# Shaping a minibinder for PyrR

The starting design is a helical minibinder of 72 residues, modelled with its third helix lying against the bifunctional protein PyrR.

Target sequence: MQNLTLLDGQKFQITIQRLCHQLIENHNDFSNSVIIGIQPRGIALSKRIAEELKKIMPKAEINHGNLDITFYRDDFRRGDSPLLPNSTQIDFIIEGKKVILIDDVLWTGRTIRAAMDAMLAFGRPAKVELLVLVDRRYSRQLPIEPDYIGIKVDSISSQKVVVSWKELDTEDKVILISDNKK

Starting binder sequence: SEAEDAREVARVVQEFLDEVAAKPDKDPKKANRILQAVVRRYPGLSKKVRKRVMSLSNQVIMRLLKEMKANQ

This is the structural model for those sequences.
């Protein structure tokens, strides 16, 4: 395996700050906007974004929640337990709001489609925007494009993008992993 | 007080649960419409109480959604 670092250290932090300022430009005080991180991989980013927004705008009410989409995966099965712990955390009304969906990596778009379907159980938003840290361009299988992008990456299907976080791993970093067996 | 808040949360959430239970289908979209209607009946709820009501009620809705998907 060969790793290429795409973001780390200060550049990672500056990217988060830029994304927050782009959101503020379009959402102002967030009075009619909510932020939803997509479980499991979007949660660290959405938390970082919400925390940074609160720092920039301490008087604004930033409604931030988490959305579980594991039951939309092919491997979801009923028989392993009667109910799994509910990882969805939404303490606000979605109906009529501008929703900012957050995930770490956009690749095929299938995770985003699943999130949109799941979200409709909680209300019909006025608008849905998509924020990702990494946009893997040219790999989309659905007509889904992000509104806010940390970095764009041109990659092939054999490569993987890994985002690591200080609070979950040892450092904030984005890595492109290639399998160079030749 | 915290005790008064807790009683108010419990009362509003129980009203929501009762109305959901009165429906024969476990349709999370219908449950959401019920939730919106119930919350609208209480415009005087404090922000803290309203957020707790929404949090607990949306967990119920997510459980209904998971059950619906598990049966497909």
């Amino acid at each position: 395996m060969q790793n290429l670092t795409l973001l780390d250290g200060q550049k990672f932090q500056i990217t988060i700050q830029r994304l927050c300022h782009q959101l503020i430009e379009n959402h102002n005080d967030f009075s009619n906007s909510v932020i939803i991180g997509i479980q499991p991989r979007g949660i660290a980013l959405s938390k970082r974004i919400a925390e940074e927004l609160k720092k920039i705008m301490p008087k604004a009410e930033i409604n931030h929640g988490n959305l579980d989409i594991t039951f939309y995966r092919d491997d979801f099965r009923r028989g392993d337990s009667p109910l799994l712990p509910n990882s969805t955390q939404i303490d606000f009304i979605i109906e009529g709001k501008k929703v900012i969906l957050i995930d770490d990596v956009l690749w095929t778009g299938r995770t985003i489609r699943a999130a949109m379907d799941a979200m409709l159980a909680f209300g019909r938003p006025a608008k849905v925007e998509l924020l990702v840290l990494v946009d893997r361009r040219y790999s989309r299988q659905l007509p889904i494009e992000p509104d806010y992008i940390g970095i764009k990456v041109d990659s092939i299907s054999s490569q993987k993008v890994v985002v690591s976080w200080k609070e979950l791993d040892t450092e904030d970093k984005v890595i492109l992993i290639s399998d160079n067996k030749k | 007080s915290e005790a008064e808040d807790a009683r108010e949360v419990a009362r509003v959430v129980q009203e929501f649960l009762d109305e959901v239970a009165a429906k024969p289908d476990k349709d999370p979209k219908k449950a959401n419409r019920i939730l919106q209607a119930v919350v609208r009946r209480y415009p005087g709820l404090s922000k803290k109480v309203r957020k707790r009501v929404m949090s607990l009620s949306n967990q119920v809705i997510m459980r209904l959604l998971k059950e619906m998907k598990a049966n497909q």

Early in that helix, binder Lys47 and Lys51 form salt bridges with the target. Further along, binder Ile61, Met62 and Leu65 cover a hydrophobic patch that includes target Phe71 and Phe122. The second helix adds contacts through Asn32 and Gln36.

All structures and binding outcomes here are computed predictions, and none comes from an assay. Each mutant carries substitutions in the binder and is compared with the template, the best design so far.

## 1. Lys47→Leu + Met62→Gly

Problem: Lys47 pairs with target Glu61, while Met62 rests against target Phe71, Asn86, Thr88 and Phe122. Does this mutant improve binding?

Solution: No, predicted binding declines, and no reliable pose emerges. Leucine cannot keep the salt bridge and glycine tends to loosen helices, so either could be responsible.

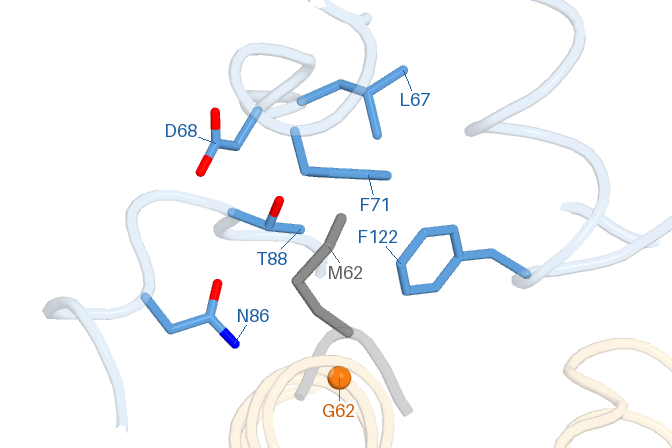
Met62→Gly overlaid on the template's pose near target Phe71, Asn86, Thr88 and Phe122, with the old residue gray, the new orange and the target blue. Throughout, dashed lines are the polar contacts of just the one model drawn; the discussion ignores those that don't recur across predictions.

## 2. Met62→Ile

Problem: Met62 lies between the target's aromatic patch and its loop residues Asn86 and Thr88. How does isoleucine here affect the bound state?

Solution: The bound state is predicted to be destabilised, and its geometry is uncertain. Isoleucine branches next to the backbone, so it may fit less easily than flexible methionine.

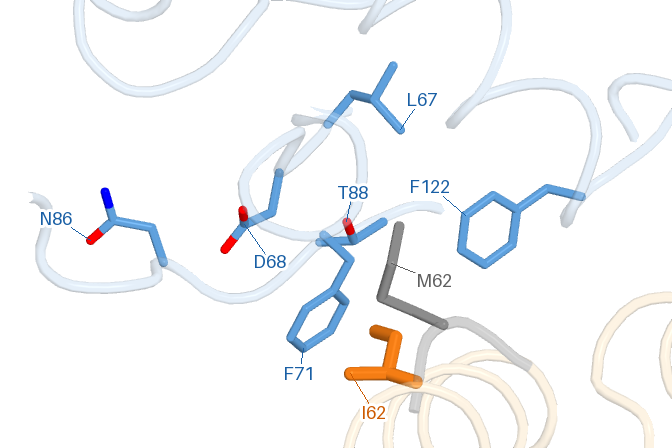
Met62→Ile beside target Phe71, Asn86, Thr88 and Phe122.

## 3. Asn32→Leu + Met54→Phe

Problem: Asn32 touches target Phe122, and Met54, on the third helix, meets target Asp91 and Ile93. Is this more hydrophobic mutant a better binder than the template?

Solution: No, it is a poorer binder in the prediction and cannot be placed confidently. The ring may crowd the target loop, or asparagine's polar group may be missed.

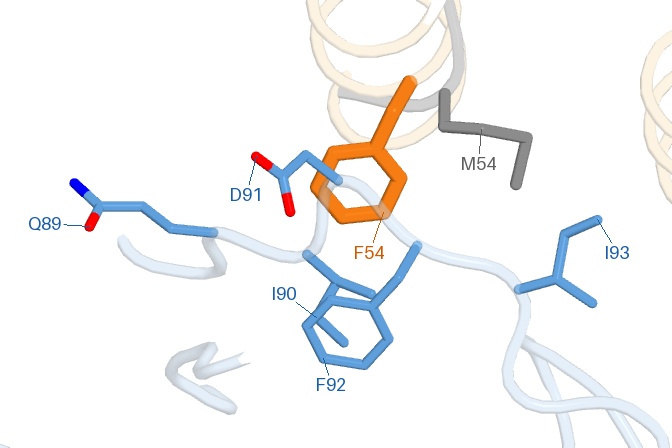
Met54→Phe overlaid on the template's pose near target Asp91, Phe92 and Ile93.

## 4. Lys66→Tyr

Problem: Lys66, late in the third helix, forms a salt bridge with target Asp68 and leans on target Phe71. Does tyrosine damage binding?

Solution: It does; predicted binding suffers. The new contacts are unresolved, but a neutral, bulky ring plausibly gives up the charge pairing without adding useful packing.

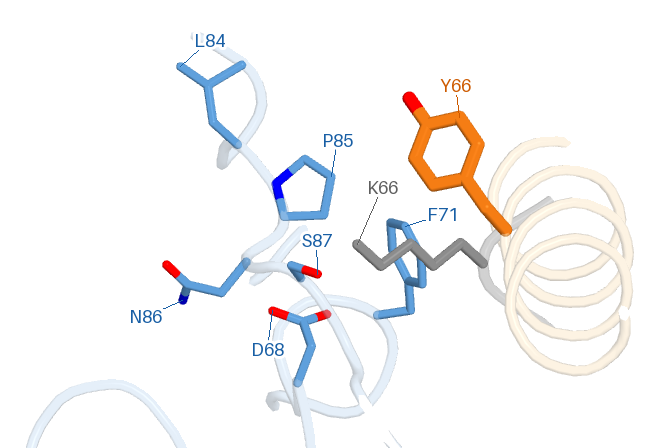
Lys66→Tyr beside target Asp68, Phe71 and Asn86.

## 5. Leu65→Phe

Problem: Leu65 nestles against target Phe71 and Ala118. Does a larger hydrophobic side chain improve binding?

Solution: No, computed binding declines. No dependable pose is available, though the space between these helical target residues may be too tight for a rigid ring.

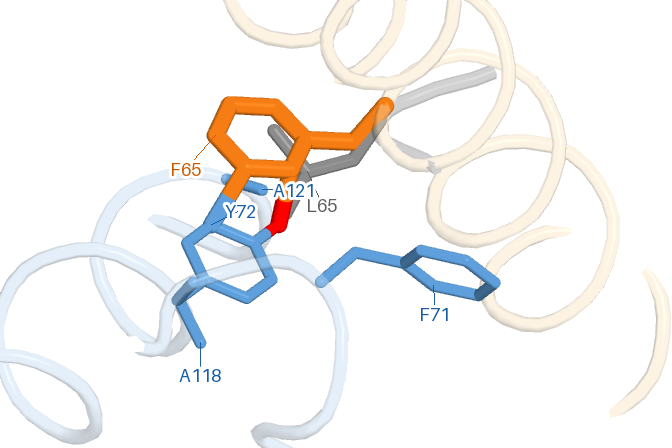
Leu65→Phe among target Phe71, Tyr72, Ala118 and Ala121.

## 6. Leu65→Glu

Problem: The same leucine, against target Phe71 and Ala118, now becomes an acid. What happens to the bound state?

Solution: The modelled bound state is destabilised, with no clear arrangement of the partners. Burying a carboxylate on a nonpolar surface probably costs hydration that nothing repays.

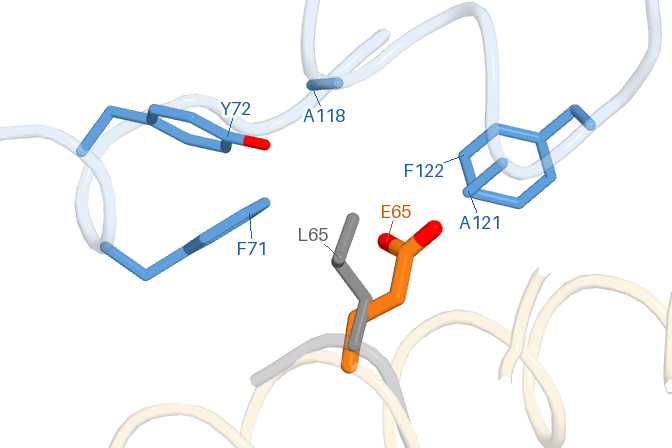
Leu65→Glu overlaid on the template's pose near target Phe71, Ala118 and Phe122.

## 7. Lys51→Asn + Asn58→Phe

Problem: Lys51 pairs with target Glu61 and Asp91 and hydrogen-bonds to target Asn63. Asn58 bonds to the backbone of target Ile90 and touches target Phe122. Does replacing both make a better binder?

Solution: No, it is expected to bind more poorly, and its placement is uncertain. Asparagine lacks lysine's charge and phenylalanine cannot keep the hydrogen bond; either loss may matter.

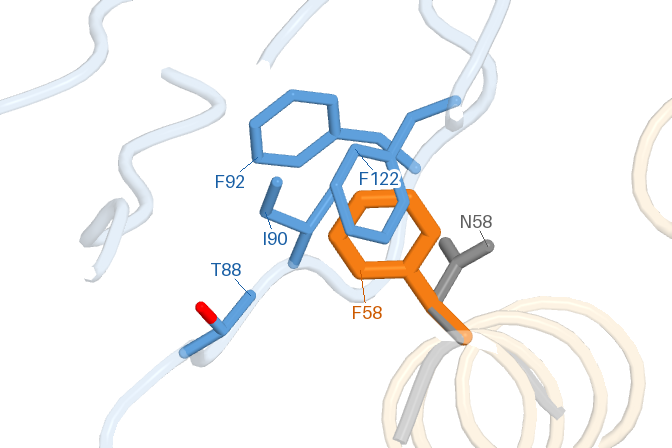
Asn58→Phe overlaid on the template's pose near target Ile90, Phe92 and Phe122.

## 8. Leu65→Lys + Asn71→Tyr

Problem: Leu65 contacts target Phe71 and Ala118, whereas Asn71, near the binder's end, has no lasting target contact. Does this pair of substitutions harm binding?

Solution: It does; computed binding suffers, leaving no trustworthy pose. Like glutamate, lysine may be too polar for position 65, although the tyrosine could also contribute.

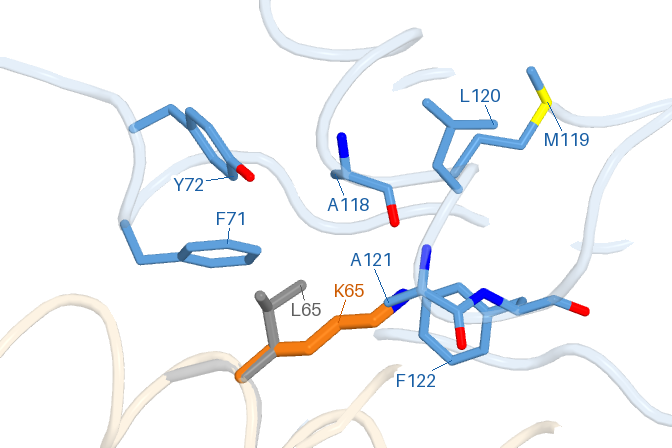
Leu65→Lys overlaid on the template's pose near target Phe71, Tyr72, Ala118 and Ala121.

## 9. Ala70→Asp

Problem: Ala70 only grazes target Phe76. Does aspartate at this edge of the interface improve binding?

Solution: No, predicted binding declines, and the contacts cannot be assigned. One possible cause is that a negative charge is unfavourable near a helix's C-terminal end.

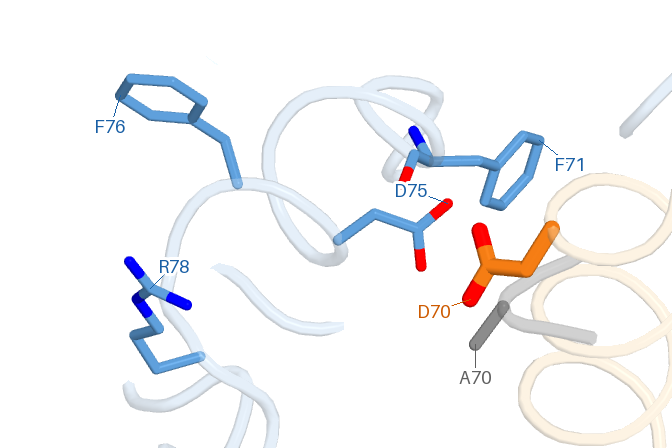
Ala70→Asp near target Asp75, Phe76 and Arg78.

## 10. Asn71→Tyr

Problem: Binder Asn71 has no consistent partner on the target. How does tyrosine alone affect the bound state?

Solution: The bound state is destabilised in the prediction. With no steady contact to lose and no reliable new pose, the contacts do not explain why.

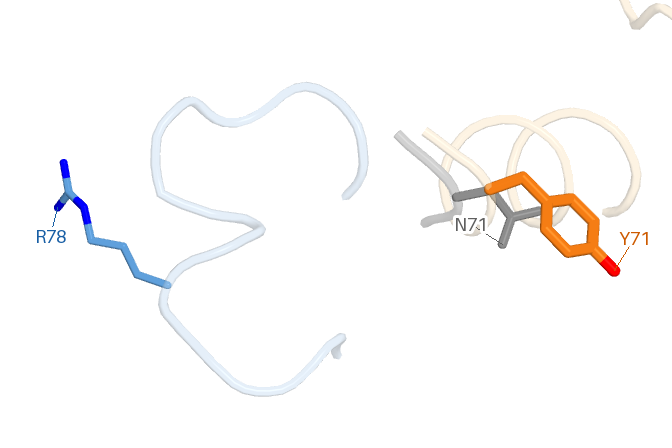
Asn71→Tyr near target Arg78.

## 11. Met62→Ala

Problem: In the template, still the starting design, Met62 reaches target Phe71, Asn86, Thr88 and Phe122. Is the alanine version a better binder?

Solution: Yes, it is predicted to be far better, and it becomes the template. Ala62 still touches target Thr88 and Phe122, and its backbone hydrogen-bonds to target Asn86. A small side chain probably lets the helix seat more comfortably. Alanine also favours helices, avoiding both glycine's flexibility and isoleucine's branching.

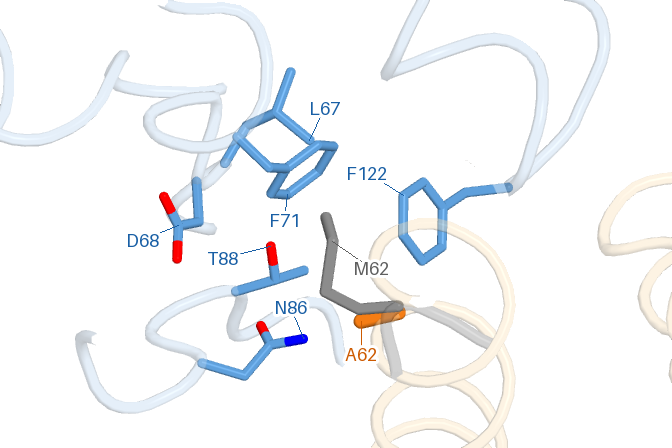
Met62→Ala beside target Phe71, Asn86, Thr88 and Phe122.

## 12. Lys69→Val

Problem: Lys69, near the end of the third helix, lies against target Phe71 and Tyr72. Does valine damage binding?

Solution: It does; predicted binding suffers severely, so the template keeps lysine. No convincing pose emerges, and the contacts leave the loss in this sequence background unexplained.

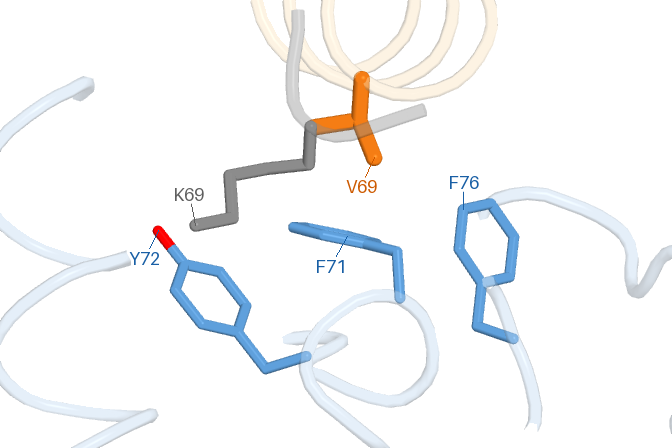
Lys69→Val overlaid on the template's pose near target Phe71, Tyr72 and Phe76.

## 13. Met54→Ile

Problem: Met54 rests on the target's loop residues Asp91 and Ile93. Does isoleucine improve binding?

Solution: Yes, computed binding improves greatly, and Ile54 joins Ala62 in the template. It keeps both contacts and adds target Phe92, while binder Leu35 now reaches target Ile93. Binder Leu65 trades target Ala118 for Tyr72, and binder Gln59 loses a hydrogen bond to the backbone of target Thr88. The compact, branched side chain seems to fit the loop well enough to outweigh that loss.

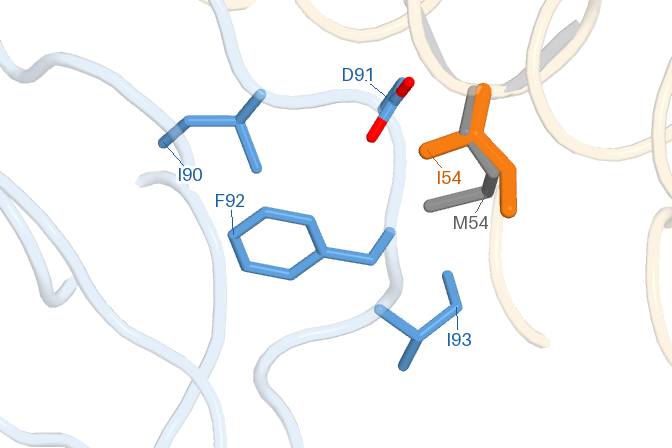
Met54→Ile beside target Ile90, Asp91, Phe92 and Ile93.

## 14. Asn58→Trp

Problem: Asn58, central to the interface, hydrogen-bonds to the backbone of target Ile90 and meets target Phe122. What does tryptophan do to the bound state?

Solution: The modelled bound state is strongly destabilised, and Asn58 stays. The new pose is uncertain, but the large ring probably crowds the site and cannot reproduce the hydrogen bond, consistent with the phenylalanine in mutant 7.

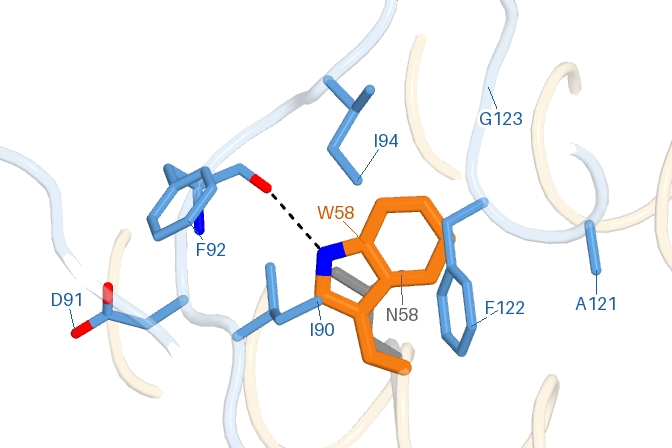
Asn58→Trp among target Ile90, Phe92, Ala121 and Phe122.

## 15. Tyr42→His + Lys69→Val

Problem: Tyr42, in a binder loop, makes no sustained target contact, while Lys69 lies against target Phe71 and Tyr72. Is this mutant a better binder than the template?

Solution: Yes, it is predicted to be the better binder, and both substitutions are kept. His42 likewise has no steady partner, Val69 touches the same two rings, and binder Leu65 returns from target Tyr72 to Ala118. Valine fares very differently in mutant 12, so its effect may depend on Ile54, His42 or both. Neither new substitution can be credited alone.

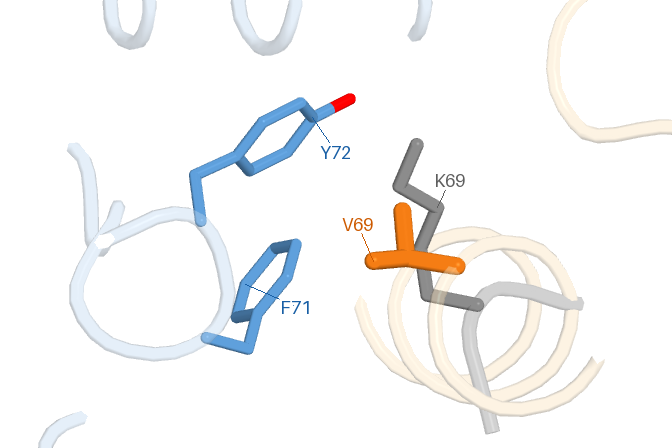
Lys69→Val beside target Phe71 and Tyr72.

## 16. Lys51→His + Asn58→Trp

Problem: Lys51 engages target Glu61, Asn63 and Asp91, and Asn58 contacts target Ile90 and Phe122. Do these substitutions damage binding?

Solution: They do; predicted binding suffers greatly, with no credible pose, and neither is kept. Tryptophan could account for this, given mutant 14. Histidine, shorter than lysine and mostly neutral, may also forfeit the salt bridges.

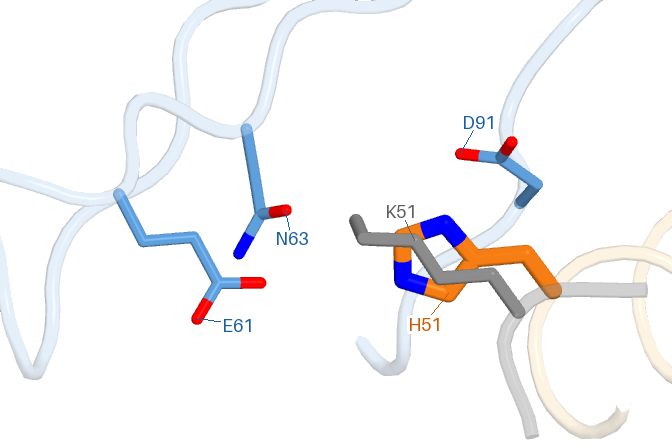
Lys51→His beside target Glu61, Asn63 and Asp91.

## What PyrR wants from a binder

The best design is mutant 15, which carries Tyr42→His + Met54→Ile + Met62→Ala + Lys69→Val. It is predicted to bind far better than the start, and its interface is modelled with confidence.

Final binder sequence: SEAEDAREVARVVQEFLDEVAAKPDKDPKKANRILQAVVRRHPGLSKKVRKRVISLSNQVIARLLKEMVANQ

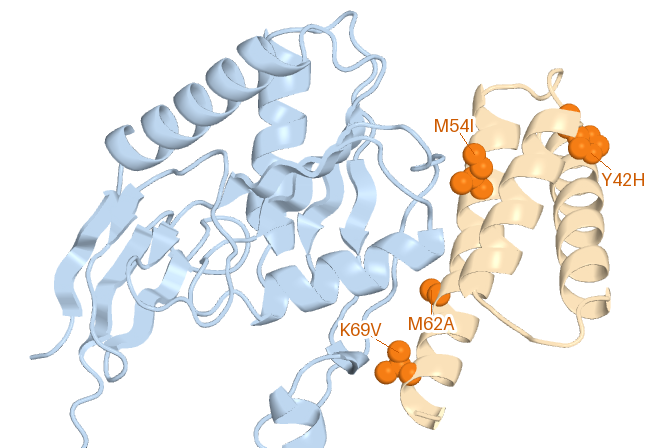
The final complex, with the target pale blue, the binder pale orange and the side chains that differ from the start as orange spheres.

The predictions favour a helix with closely fitting, modestly sized hydrophobic side chains. The clearest gains come from binder Ala62 against target Phe122 and binder Ile54 against the target loop from Asp91 to Ile93. Leucine at binder position 65 suits target Phe71, Ala118 and Ala121. Binder Val69 can cover target Phe71 and Tyr72, but is favoured only in the design that also has Ile54 and His42.

The favoured polar contacts are binder Asn58 to the backbone of target Ile90, and binder Lys51 to target Glu61, Asn63 and Asp91, although that lysine is never varied alone. The second helix supports the interface, with Asn32 on target Phe122 and Leu35 and Gln36 on target Ile93.

On the binder, the predictions discourage aromatic rings at 58, 65, 66 and 71, charge at 65, isoleucine at 62 and aspartate at 70. Against this surface, they favour fit over added bulk.